Engineer: How does a nanobody grip strands and loops that offer mostly small or polar side chains and exposed backbone? That is the problem at this site on a DUF1573 domain-containing protein from Flavobacteriales.

The target sequence is: MKTLKISIFAAALGLMSFATLPTHNDPIVKTKTASAVAWKSETIEIGNIPQGTPKSVDFEFKNTGKTDVIITNVKASCGCTATDYTKTPIKPGQSGKVTATYNAANKGAFTKTVTVTTNAEETPKTLTIKGTVI

The starting nanobody is: QVQLQESGGGVVGPGGSLRLACAFSGRTDGIIFSAWFRQTPGEERDFVAAINWSGGSPSYGDFVEGRFTITRDNAKNTVNLQMNFLKPEDTADYYCAALDRITTSSEYDYWGQGTQVTVSS

Analyst: Every verdict on binding comes from a predicted interface, so structures and outcomes alike are computed, not measured. Numbering runs sequentially along each chain, without an antibody scheme. All replacements are in the binder, and each mutant is compared with the reference, the best design so far.

Engineer: Take L99K with I102S in CDR3. L99 rests against target P54, while I102 has no lasting contact. How does this mutant stack up against the start?

Analyst: Ahead in predicted binding, so it becomes the reference. K99 still lies against target P54, plausibly through the hydrocarbon part of its side chain. Both replacements make the loop more polar, but neither can be credited separately.

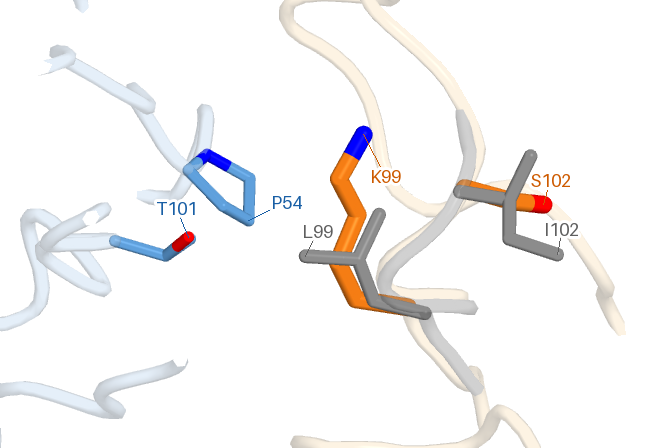
L99K and I102S near target P54 and T101, with old side chains gray, new ones orange and target residues blue. Dashes in these pictures mark polar contacts in a single prediction; only those that persist from model to model count as bonds in the text.

Engineer: In CDR2, S59 hydrogen-bonds to target N103, and in CDR3, Y108 leans on target P54. Do S59P and Y108R improve or spoil binding?

Analyst: They are predicted to spoil it badly, and the mutant has no reliable placement. Proline lacks serine's hydroxyl, and arginine removes an aromatic ring suited to the target's proline. Either loss could be responsible.

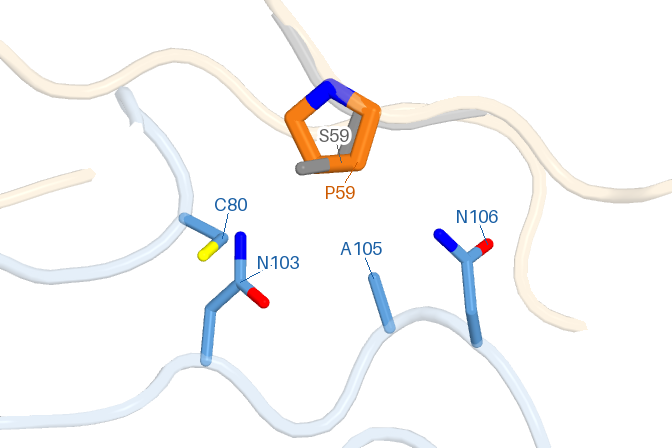
S59P, laid onto the reference pose, with target C80, N103, A105 and N106.

Engineer: In CDR1, I32 sits against target A82 and T101. Is I32K favourable together with S59N, which replaces the serine bonded to target N103?

Analyst: No, strongly unfavourable in the prediction, with no trustworthy binding arrangement. A charge may suit the methyl groups of that alanine and threonine poorly, though the asparagine could also be at fault.

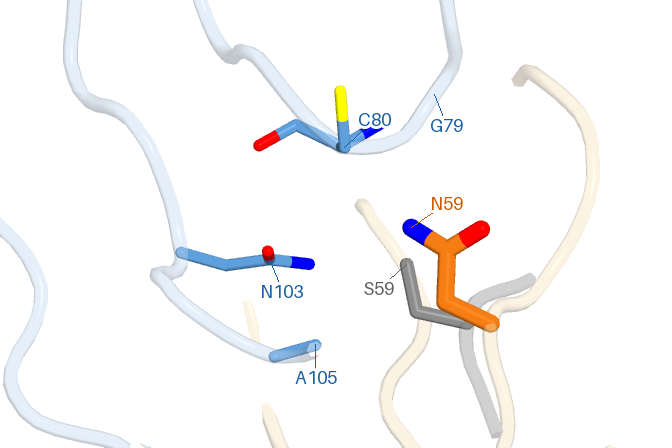
S59N, laid onto the reference pose, with target G79, C80, N103 and A105.

Engineer: Binder K99 lies against target P54, which binder S105 only grazes. Where does K99L with S105R stand against the reference?

Analyst: Roughly level in computed binding, so the reference stays. Leucine keeps the proline contact, and arginine just brushes target P54 and S56. This suggests that a positive charge at binder position 99 is dispensable here.

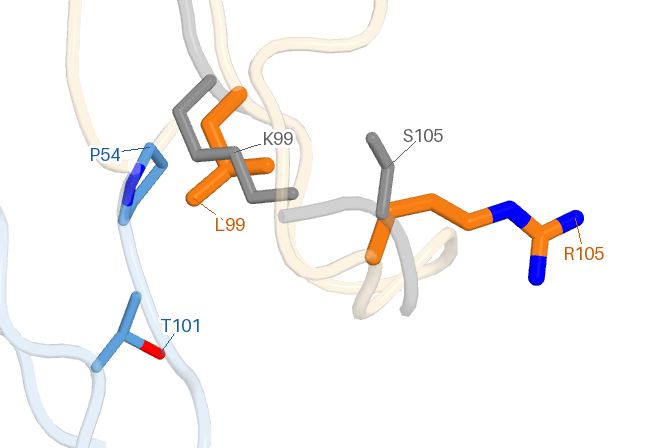
K99L and S105R with target P54 and T101.

Engineer: K99M changes that same proline contact, and S106H replaces a serine that skims target T53 and P54. Do they help or harm?

Analyst: They are expected to harm binding. M99 meets target P54 and T101, and H106 rests on target K55, but the binder's framework F47 loses contact with target Q51. The new contacts may come at the cost of the fit elsewhere.

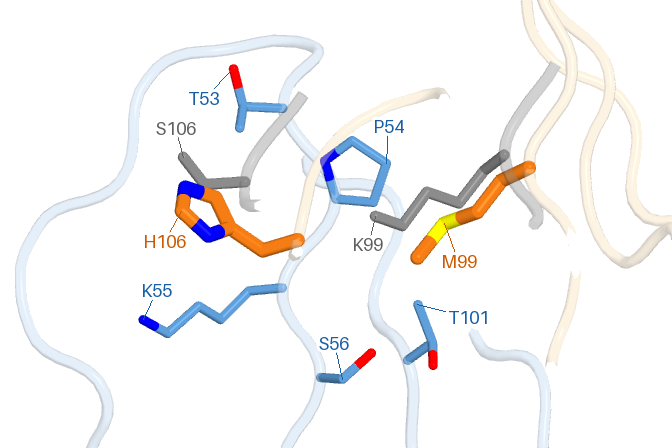
K99M and S106H with target T53, P54, K55, S56 and T101.

Engineer: Is I32H with Y108Q a favourable change? The isoleucine covers target A82 and T101, and the tyrosine covers target P54.

Analyst: No, predicted binding is far worse, and no convincing complex emerges. Both replacements put more polar groups against nonpolar surfaces, which probably weakens the packing, although their shares cannot be separated.

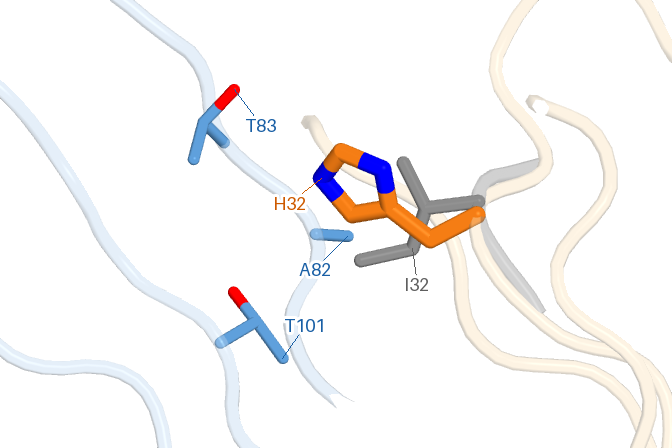
I32H with target A82, T83 and T101.

Engineer: Binder G55 grazes target G79, and binder S106 grazes target T53 and P54. How does G55D with S106G compare?

Analyst: It comes out ahead in the prediction, and both replacements join the reference. Each new residue keeps the same faint contacts. Binder S57 now settles against target G79, while binder N52 loses its hydrogen bond to the backbone of target T81. The loops may sit more comfortably, but the contacts do not clearly explain the gain.

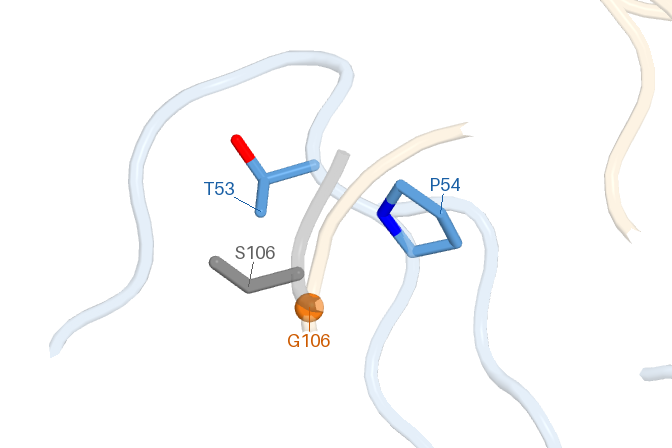
S106G with target T53 and P54.

Engineer: Binder D55 brushes target G79, K99 rests on target P54, and R101 forms a salt bridge with target D84. Do D55E, K99L and R101D improve or spoil binding?

Analyst: They seem to do neither in the model and are not kept. E55 and L99 preserve the old contacts, while D101 puts a negative charge near target D84. Binder Y60 gains a backbone hydrogen bond to target N106, which may offset the repulsion, or the salt bridge may contribute little.

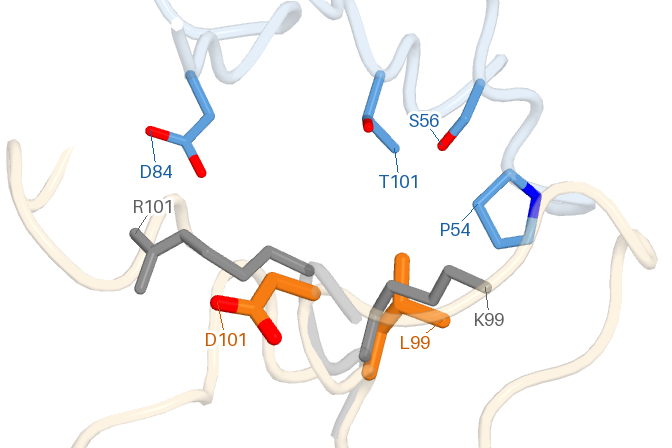
K99L and R101D with target P54, S56, D84 and T101.

Engineer: Is S54A with S105R favourable? Binder S54 has no steady partner on the target, and S105 just reaches target P54.

Analyst: Neutral for predicted binding, so the reference stands. A54 finds no partner either, and R105 stays at the fringe of the proline, which probably explains the small effect.

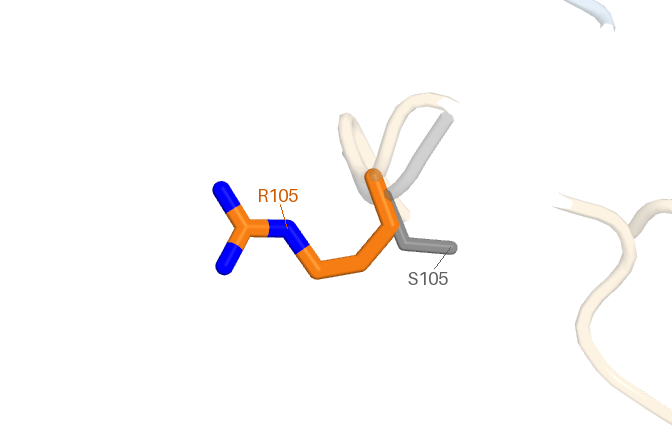
S105R, with no target residue close enough to be drawn.

Engineer: Neither D29 in CDR1 nor T103 in CDR3 holds a target contact. How does D29S with T103S stack up?

Analyst: About level in modelled binding, and neither is carried forward. The serines also make no lasting contact, so the lost charge and methyl group seem to matter little.

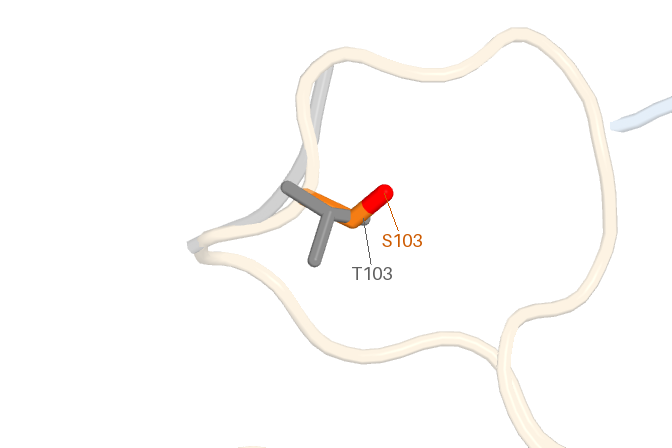
T103S, with no target residue near enough to be drawn.

Engineer: Binder F33 nestles among target C80, T81, A82, T101 and N103, while D55 skims target G79. Do F33Y and D55N help or hurt?

Analyst: They hurt predicted binding severely, leaving no dependable pose. The phenylalanine's close surroundings may leave no room for an added hydroxyl, although D55N could contribute.

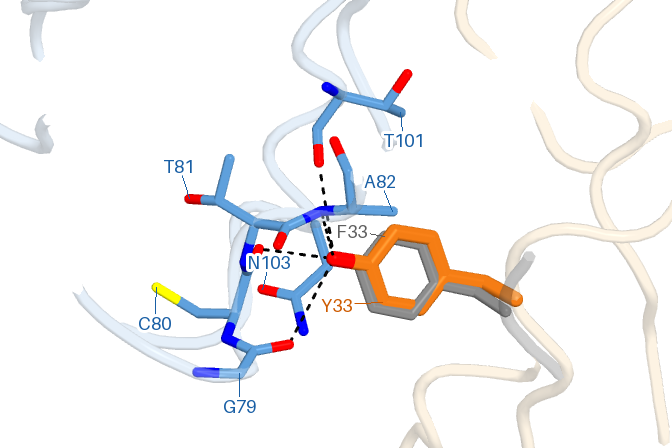
F33Y with target G79, C80, T81, A82, T101 and N103.

Engineer: F33L and D55W alter those same contacts, and E107T replaces a glutamate that grazes target P54. Is that combination favourable?

Analyst: No, it is computed to be highly unfavourable, and its placement is uncertain. Leucine may fail to fill the space of the flat ring, but the bulky tryptophan and the lost charges are also possible causes.

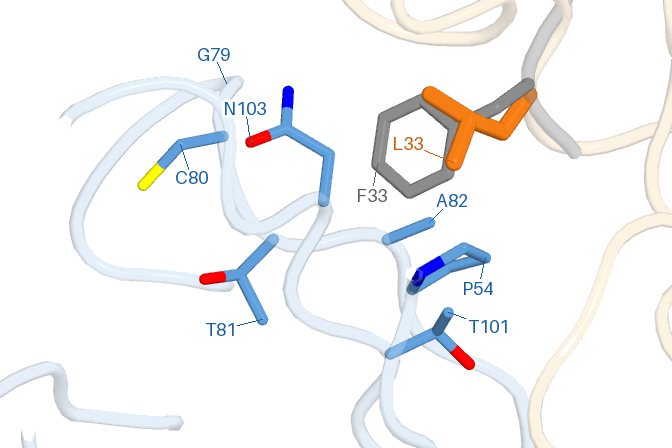
F33L with target P54, G79, C80, T81, A82, T101 and N103.

Engineer: Binder S59 bonds to target N103, and K99 lies on target P54. Where does S59D with K99R land against the reference?

Analyst: Roughly level in the prediction, so neither is adopted. D59 keeps the hydrogen bond and adds contact with target A105. R99 still rests on target P54, and hydrogen-bonds to its backbone and to target S56. The new bonds may only repay the cost of displacing water.

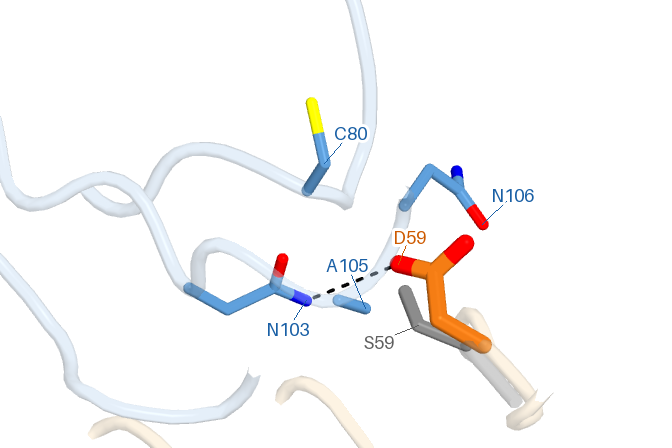
S59D with target C80, N103, A105 and N106.

Engineer: Binder S34 and S54 lack steady target contacts, and S105 brushes target P54. Do S34A, S54A and S105R improve or spoil binding?

Analyst: They improve predicted binding, and all three enter the reference. The contacts at these positions stay as they were, so they offer no explanation. Since S54A with S105R was neutral on the same reference, S34A appears to make the difference, at least in their company. It may help position the neighbouring binder F33.

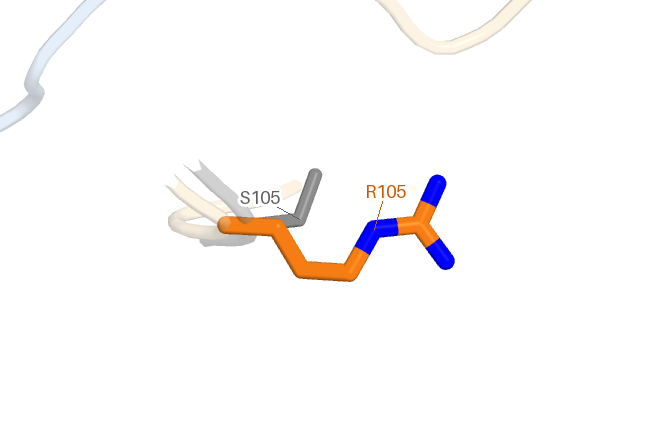
S105R, with no target residue within drawing distance.

Engineer: Is I32M with N52L and S59G favourable? I32 contacts target A82 and T101, N52 bonds to the backbone of target G79, and S59 bonds to target N103.

Analyst: No, expected binding falls sharply. M32 keeps its partners, but L52 merely rests on target G79 and A82, and G59 only grazes target A105. Both hydrogen bonds disappear, as does the salt bridge from binder R101 to target D84. Nonpolar contact probably cannot make up for these combined losses.

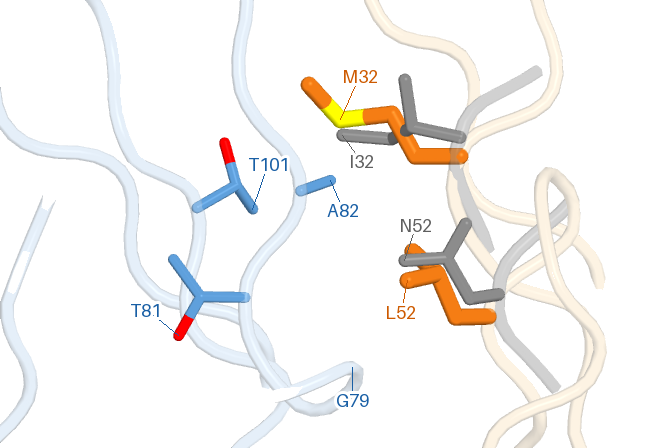
N52L and I32M with target G79, T81, A82 and T101.

Engineer: How does N52D with R105K and G106A compare? N52 has that bond to target G79, R105 skims target P54, and G106 skims target T53 and P54.

Analyst: Far behind in predicted binding. D52 loses the bond and only brushes target G79, T81 and A82. K105 and A106 remain marginal, the alanine also reaching target K55, and binder R101 gains packing against target D84. Aspartate's side chain cannot donate a hydrogen bond as asparagine's does, which is a plausible cause, though not an isolated one.

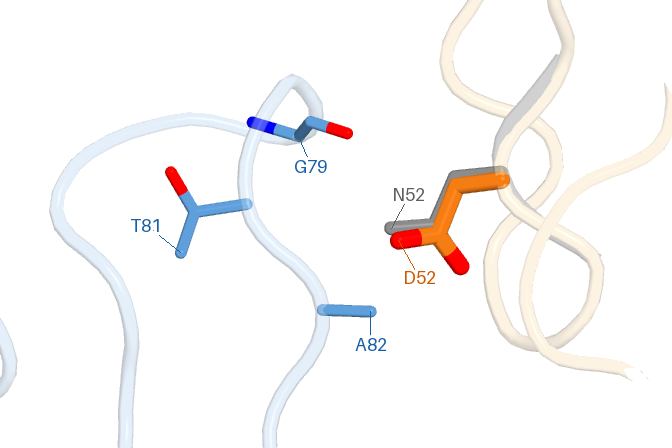
N52D with target G79, T81 and A82.

Engineer: Binder F33 fits against target C80 through A82, T101 and N103, and R101 pairs with target D84. Do F33Y and R101D help or harm?

Analyst: They greatly harm modelled binding, and no credible pose remains. R101D was tolerated in an earlier combination, whereas both mutants with F33Y fare badly. That points toward the tyrosine hydroxyl without proving it.

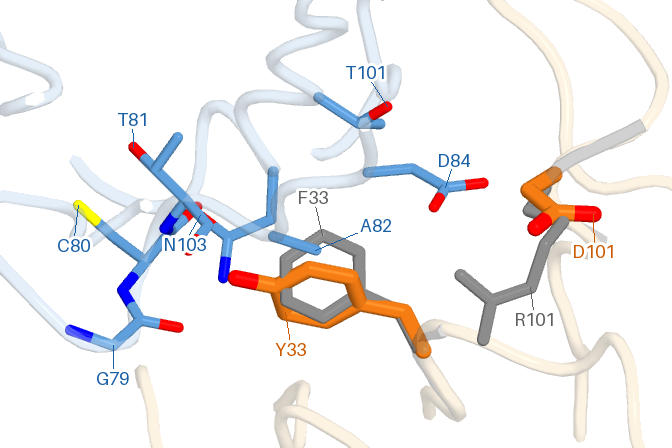
F33Y and R101D, laid onto the reference pose, with target G79, C80, T81, A82, D84, T101 and N103.

Engineer: Which design is best overall?

Analyst: The one carrying S34A, S54A, G55D, L99K, I102S, S105R and S106G. Its predicted binding is far better than the start's, and its interface is modelled with confidence.

Its sequence is: QVQLQESGGGVVGPGGSLRLACAFSGRTDGIIFAAWFRQTPGEERDFVAAINWADGSPSYGDFVEGRFTITRDNAKNTVNLQMNFLKPEDTADYYCAAKDRSTTRGEYDYWGQGTQVTVSS

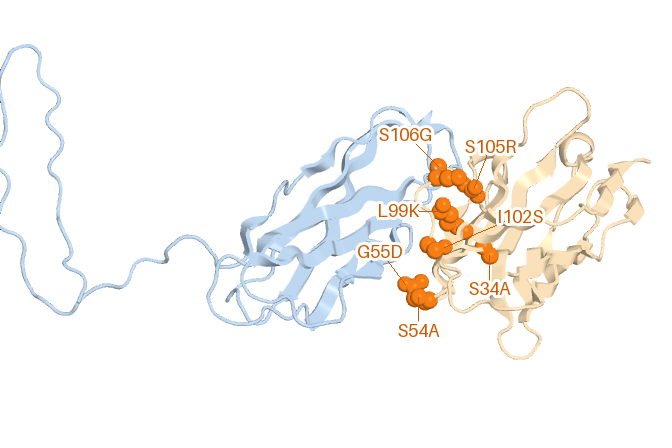
The whole final complex, with the target pale blue, the binder pale orange and side chains that differ from the start as orange spheres.

Engineer: What does this target want from a binder?

Analyst: The predictions favour keeping the central contacts and adjusting their surroundings, though the evidence comes from combined replacements. CDR1 supplies a plain aromatic ring at F33 for the patch around target C80 to A82, and a nonpolar I32 for target A82 and T101. CDR2 supplies a hydrogen-bond donor at N52 for the backbone of target G79, with S57 alongside, and serine or aspartate at position 59 for target N103. Framework F37 and F47 cover target G52, and binder Y108 covers target P54, joined by lysine, leucine or arginine at position 99.

Around that core, the predictions favour alanine at binder position 34, and D55 together with G106, while the R101 salt bridge appears negotiable. They argue against altering binder F33, putting charged or more polar residues at 32 or 108, removing the hydrogen-bonding groups at 52 and 59, or assuming that extra contacts mean a better fit.